# Mutating a minibinder against [ribosomal protein bS18]-alanine N-acetyltransferase

The target is [ribosomal protein bS18]-alanine N-acetyltransferase from a Mollicutes bacterium.

Target sequence: MIKKITNKDLEIVNELLQNIDRNEKVSIDMLEHPFFNYVGYTIDEKIVGIIKYSLIYDRIEIDYIYVIPEYRKNKIGTKLIEHVIDVSTRKKNIKILLEVRRGNVVARKLYESMGFKEITIRRNYYGNEDAIVYMGGESDG

Starting binder: SDLGKVLLLFEAFLRIYRPSREELLRLGRDLASQFASEDVIERAVDRFQKYLDENGDKPPPKPFFVDDDQ

The structures and binding changes described here all come from computational prediction rather than measurement.

## Step 1: Leu8→Ile, Leu27→Arg, Pro63→Gly

Applied to the starting binder, Leu8→Ile, Leu27→Arg and Pro63→Gly yield tighter predicted binding. Ile8 keeps target Met30 and Phe36 but leaves His33, Arg27 settles against target Tyr57, which leucine only grazed, and Gly63 stays peripheral. The pose also shifts, so no single mutation can take the credit. This variant becomes the incumbent.

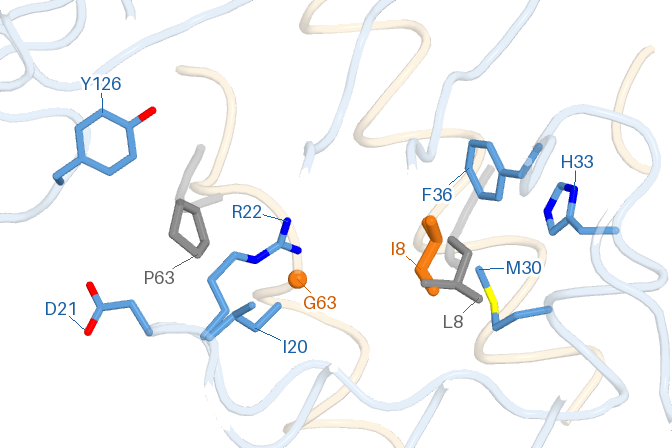
Leu8→Ile and Pro63→Gly, with old side chains gray, new ones orange, and target residues including Arg22, Met30 and Phe36 blue. Each close-up shows one of several predicted models, with close polar atoms joined by dashes; the discussion ignores those that don't recur across predictions.

## Step 2: Lys5→Arg, Ile8→Leu, Phe13→His

For Lys5→Arg, Ile8→Leu and Phe13→His, the computed result is a large loss relative to the incumbent. Arg5 adds a salt bridge to target Asp29 and Leu8 regains target His33, but His13 gives up phenylalanine's packing against target Ile56 and Tyr57. A smaller, more polar ring probably suits that hydrophobic patch poorly, though its effect is not isolated.

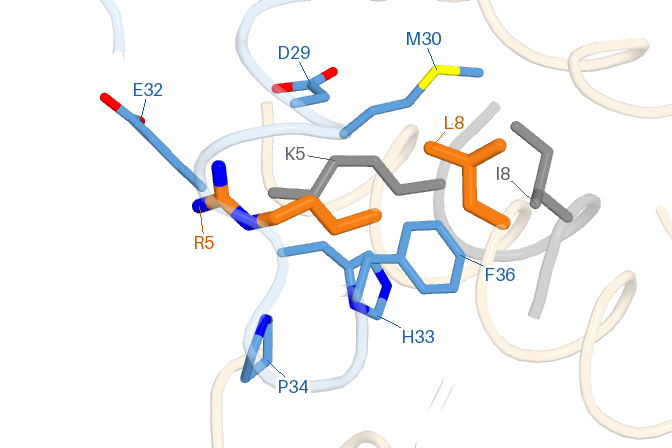
Lys5→Arg and Ile8→Leu beside target Asp29, Met30, His33 and Phe36.

## Step 3: Ile8→Arg

According to the prediction, Ile8→Arg makes the binder better at holding the target. Arginine preserves the packing against target Met30 and Phe36 and adds a salt bridge to Glu24, apparently outweighing the like charge of nearby target Lys52. The mutation is carried forward.

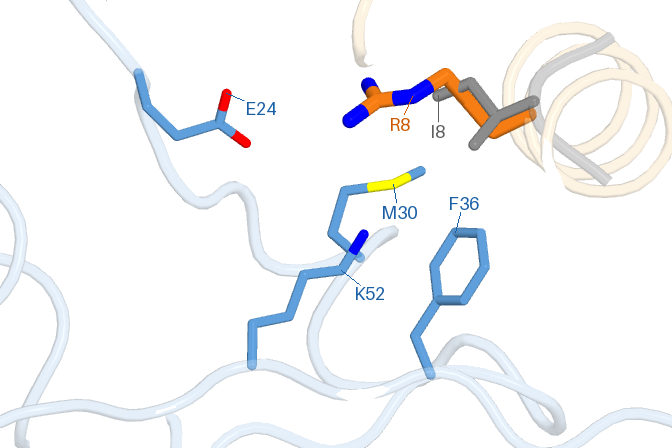
Ile8→Arg among target Glu24, Met30, Phe36 and Lys52.

## Step 4: Ser1→Asn, Phe35→Tyr

Ser1→Asn and Phe35→Tyr yield a binder predicted to be looser. Asn1 keeps the backbone hydrogen bond to target Asp29, and binder Tyr35 lies against target His33, Pro34 and Phe35, much as phenylalanine did. The contacts do not explain the loss.

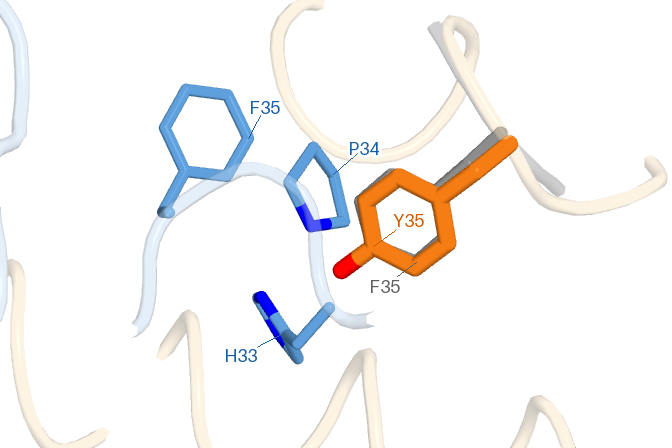
Binder Phe35→Tyr against target His33, Pro34 and Phe35.

## Step 5: Leu3→Tyr, Phe65→Lys

With Leu3→Tyr and Phe65→Lys, modelled binding shows a gain over the incumbent. Neither position touches the target steadily, before or after. The pose shifts, however, and binder Lys62 trades its salt bridge to target Glu99 for packing against Tyr125 and Tyr126 and a backbone hydrogen bond with Tyr125. The benefit seems indirect, and both mutations are kept.

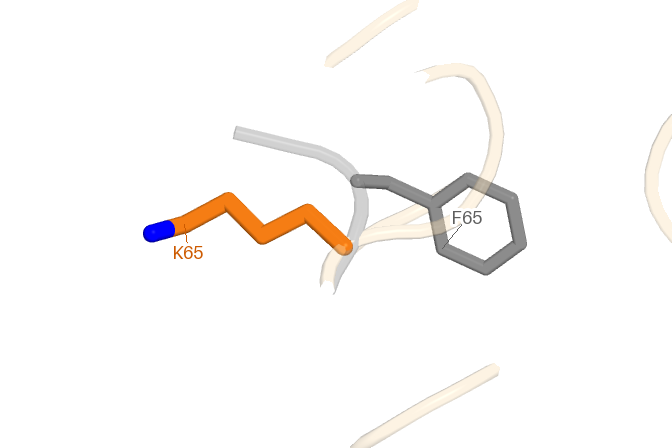
Phe65→Lys, with no target residue near enough to draw.

## Step 6: Ala12→Val, Phe13→Tyr, Arg15→Gln

Ala12→Val, Phe13→Tyr and Arg15→Gln are predicted to make the binder far worse at holding the target. No reliable pose emerges. Glutamine cannot reproduce Arg15's salt bridges to target Glu61 and Asp63, and the other mutations add bulk against target Phe36, Ile56 and Tyr57. Any of these changes could be responsible.

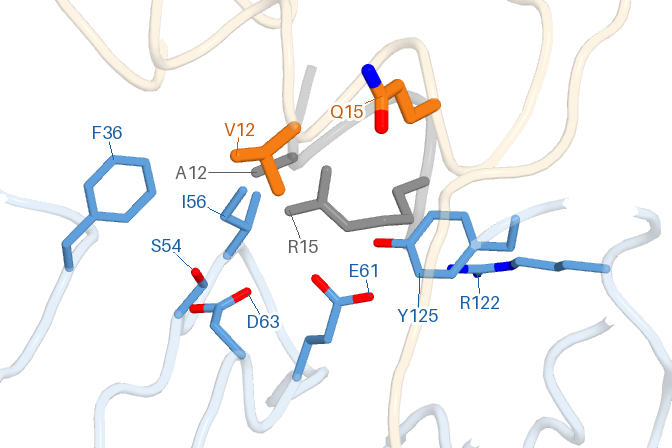
Arg15→Gln and Ala12→Val laid onto the incumbent's pose, near target Phe36, Glu61 and Asp63.

## Step 7: Phe13→Ile, Leu31→Ile, Pro61→Leu

Together, Phe13→Ile, Leu31→Ile and Pro61→Leu yield much looser predicted binding. In a shifted pose, Ile13 keeps target Ile56 but loses Tyr57, while Ile31 retains leucine's partners. Leu61 reaches target Arg22, Tyr125 and Tyr126, where proline made little contact, but that added packing does not rescue the combination.

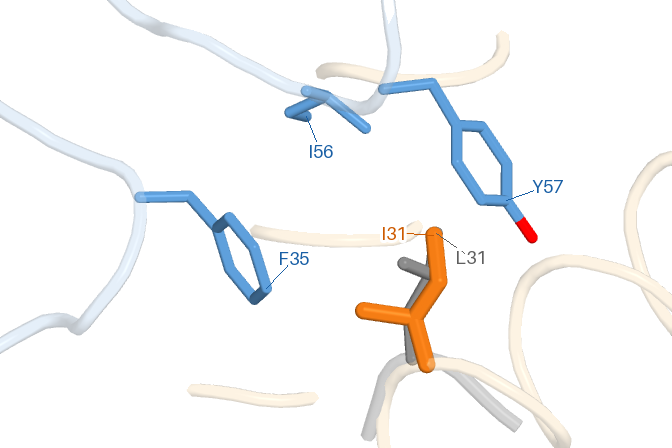
Leu31→Ile beside target Phe35, Ile56 and Tyr57.

## Step 8: Lys5→Ala

For Lys5→Ala, the computed result is a loss relative to the incumbent. The backbone hydrogen bond to target His33 survives, but packing against Asp29 and His33 disappears. This suggests that lysine's long side chain does useful work, perhaps helped by its charge near the aspartate.

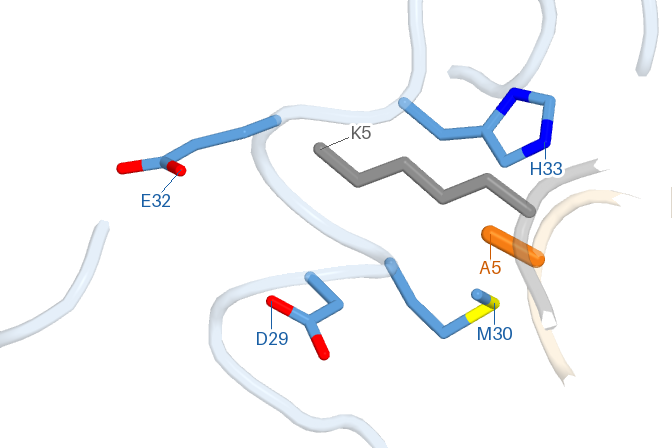
Lys5→Ala near target Asp29, Met30, Glu32 and His33.

## Step 9: Lys5→Ser, Tyr17→Asp, Gln34→Ile

In the prediction, Lys5→Ser, Tyr17→Asp and Gln34→Ile leave the binder far less able to hold the target. It cannot be placed with confidence. In the incumbent, Tyr17 rests on target Ile56, Tyr57 and Arg59 and hydrogen-bonds to Asp58 and the surrounding backbone. Aspartate lacks that reach and may repel target Asp58, although shortening binder Lys5 probably costs something too.

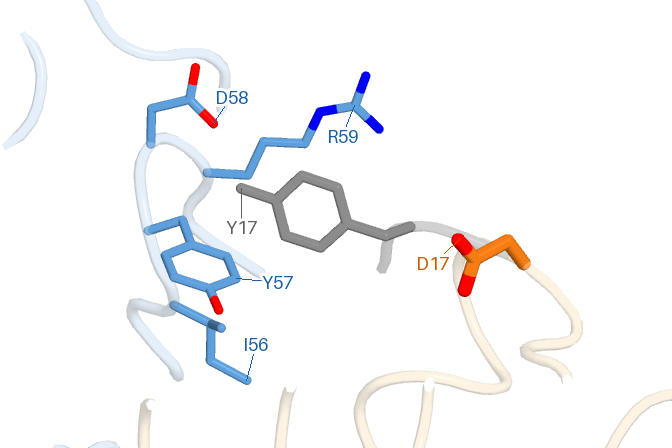
Tyr17→Asp laid onto the incumbent's pose, beside target Ile56, Tyr57, Asp58 and Arg59.

## Step 10: Tyr17→Leu, Leu31→Met, Lys62→Leu

Applied to the incumbent, Tyr17→Leu, Leu31→Met and Lys62→Leu yield looser modelled binding. Leu17 keeps only the packing against target Arg59, and Leu62 stays on target Tyr125 and Tyr126 without the earlier hydrogen bonds. Met31 adds contact with target Ile56. The lost polar contacts at binder positions 17 and 62 are a plausible cause.

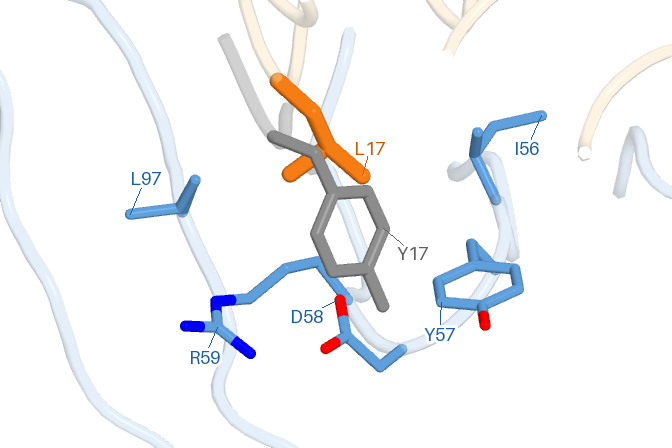
Tyr17→Leu with target Ile56 through Arg59 and Leu97.

## Step 11: Leu31→Val

Predicted binding for Leu31→Val shows a large loss against the incumbent. Valine still touches target Phe35 and Tyr57, but elsewhere binder Arg8 leaves target Met30, and binder Lys62 loses its backbone pairing with target Tyr125. A shorter, β-branched side chain may seat the binder's second helix less well on these aromatic rings.

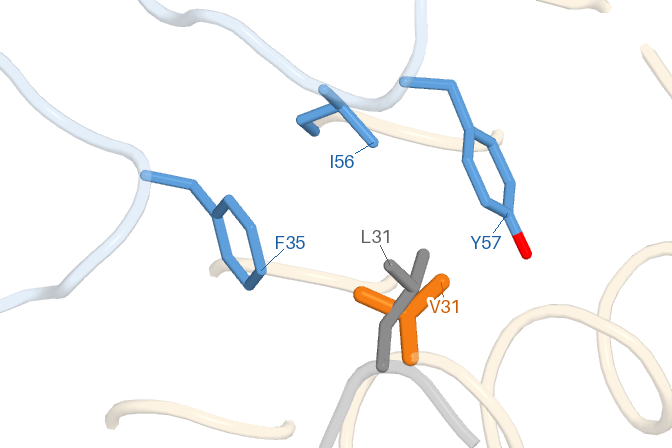
Leu31→Val against target Phe35, Ile56 and Tyr57.

## Step 12: Leu31→Ile

According to the prediction, Leu31→Ile alone makes the binder far worse at holding the target. Contact with target Phe35 and Tyr57 again persists, and binder Lys62 again loses its backbone pairing. Isoleucine matches leucine in size, so the likely problem is β-branching, which alters packing and is less favorable in helices. This mutation could by itself account for step 7.

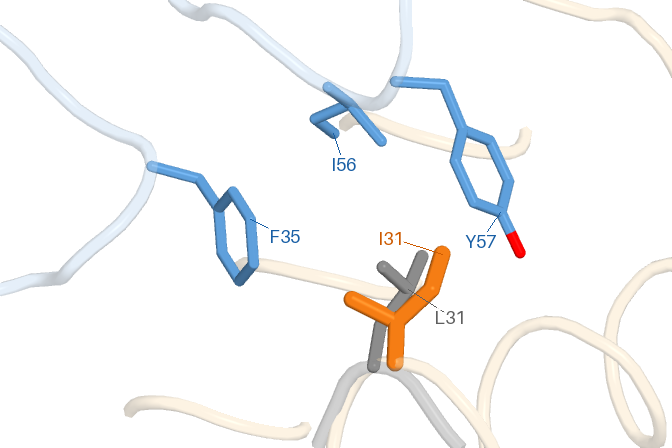
Leu31→Ile against target Phe35, Ile56 and Tyr57.

## Step 13: Arg8→Leu, Ala12→Lys, Arg27→Leu

Arg8→Leu, Ala12→Lys and Arg27→Leu yield a binder expected to be much looser. Leu8 still covers target Met30 and Phe36, while Leu27 only brushes target Tyr57. Lys12 reaches beyond alanine's contact with target Phe36 to form a hydrogen bond with Ser54 and salt bridges with Glu61 and Asp63. Its neighbor, binder Phe13, comes off target Ile56 and Tyr57, so the new polar contacts may come at the expense of packing.

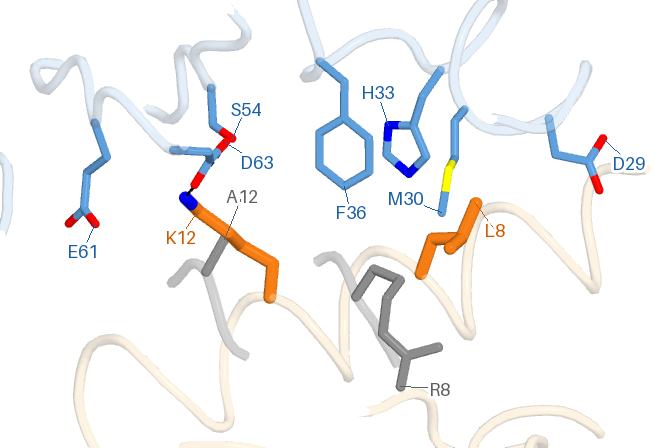
Ala12→Lys and Arg8→Leu among target Met30, Phe36, Ser54, Glu61 and Asp63.

## Step 14: Arg8→Trp, Ile16→Arg

For Arg8→Trp with Ile16→Arg, computed binding falls far below the incumbent's. The pose is too uncertain to assign contacts. Binder Ile16 normally lies against target Ile56, Arg59 and Glu61, where arginine could meet crowding and repulsion from Arg59. Tryptophan also displaces the arginine favored in step 3.

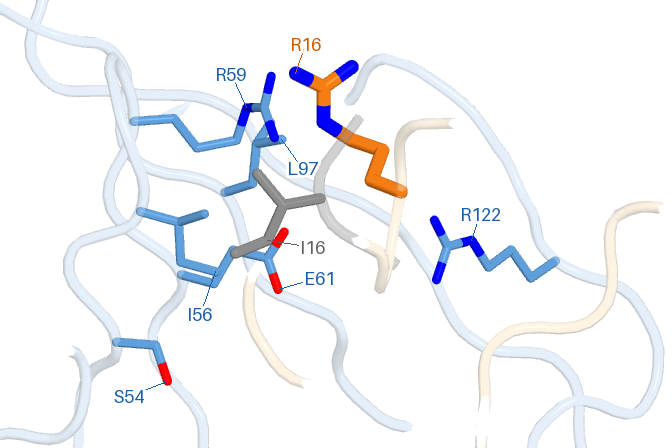
Ile16→Arg near target Ile56, Arg59, Glu61 and Arg122.

## Step 15: Arg8→Leu, Ala12→Lys

Arg8→Leu and Ala12→Lys are predicted to leave the binder with a far weaker hold on the target. A loss like that of step 13 therefore does not require changing binder Arg27. Leu8 keeps target Met30 and Phe36, and Lys12 again pairs with target Glu61 and Asp63, but the pose shifts and binder Arg15 loses its bridges to those same acids. Here lysine seems to compete with an existing interaction, although Leu8 may share the blame.

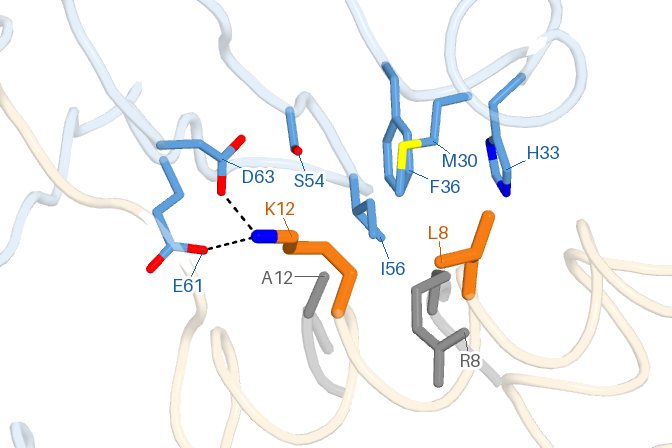
Ala12→Lys and Arg8→Leu with target Met30, Phe36, Ile56, Glu61 and Asp63.

## Step 16: Ser1→Lys, Lys5→Tyr, Tyr17→Gln

Introducing Ser1→Lys, Lys5→Tyr and Tyr17→Gln yields much looser predicted binding. No dependable arrangement is found. The mutations alter both ends of the binder's first helix, which meet target Asp29 and His33 at one end and Ile56 through Arg59 at the other. Losing Tyr17's ring is again a suspect, but the effects cannot be separated.

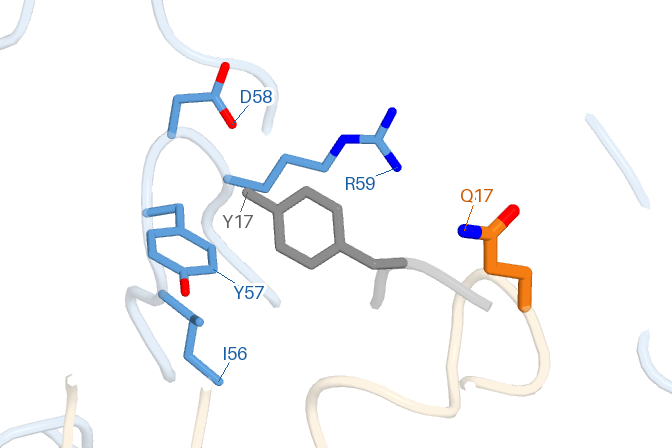
Tyr17→Gln laid onto the incumbent's pose, beside target Ile56 through Arg59.

## Step 17: Leu31→Asn, Phe35→Met

With Leu31→Asn and Phe35→Met, the modelled result is a large loss relative to the incumbent. The variant has no convincing pose. Binder Leu31 and Phe35 both cover target Phe35 in the incumbent, so making one polar and removing the other's ring probably undermines a shared hydrophobic contact.

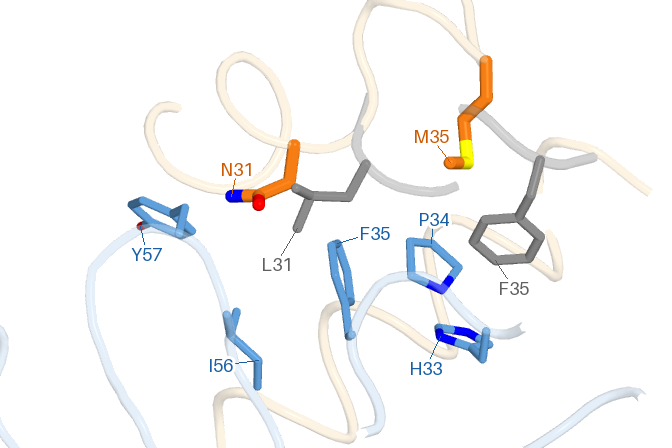
Binder Leu31→Asn and Phe35→Met near target His33, Pro34, Phe35 and Tyr57.

## The final design and what the target wants

The best design is the step 5 variant, carrying Leu3→Tyr, Leu8→Arg, Leu27→Arg, Pro63→Gly and Phe65→Lys. It is predicted to bind far better than the starting design, with a confidently modelled interface.

Final binder: SDYGKVLRLFEAFLRIYRPSREELLRRGRDLASQFASEDVIERAVDRFQKYLDENGDKPPPKGFKVDDDQ

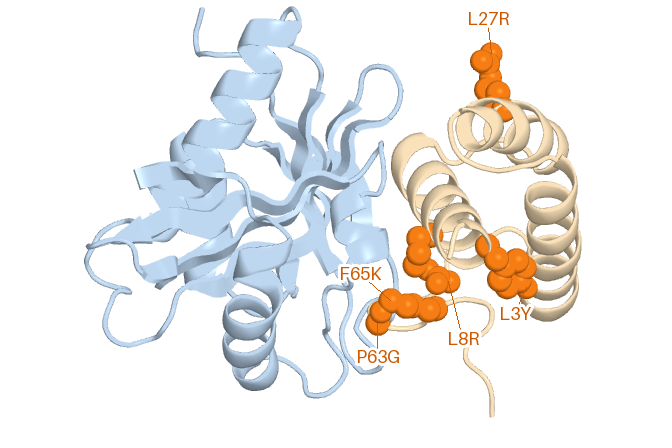
The final complex, with the target pale blue, the binder pale orange, and side chains that differ from the start as orange spheres.

The predictions favor a first helix that combines hydrophobic packing with well-placed charges. Binder Lys5 and Arg8 lay long side chains over target Asp29, Met30, His33 and Phe36, although Arg8's bridge to target Glu24 is absent from the final interface. Binder Arg15 pairs with target Glu61 and Asp63, while binder Phe13, Ile16 and Tyr17 cover the target stretch from Ile56 to Arg59. A small residue at 12, a nonpolar ring at 13 and a hydrogen-bonding ring at 17 look preferable, though positions 12, 13, 15, 16 and 17 change only in combination with others.

On the second helix, the predictions favor leucine at 31 against target Phe35 and Tyr57, and accommodate Arg27 on the same tyrosine. In the binder's tail, backbone pairing between Lys62 and target Tyr125 accompanies the best predicted binding. The clearest things to avoid are β-branching at binder position 31 and trimming Lys5 to alanine, followed, more tentatively, by new salt bridges that displace contacts the binder already makes.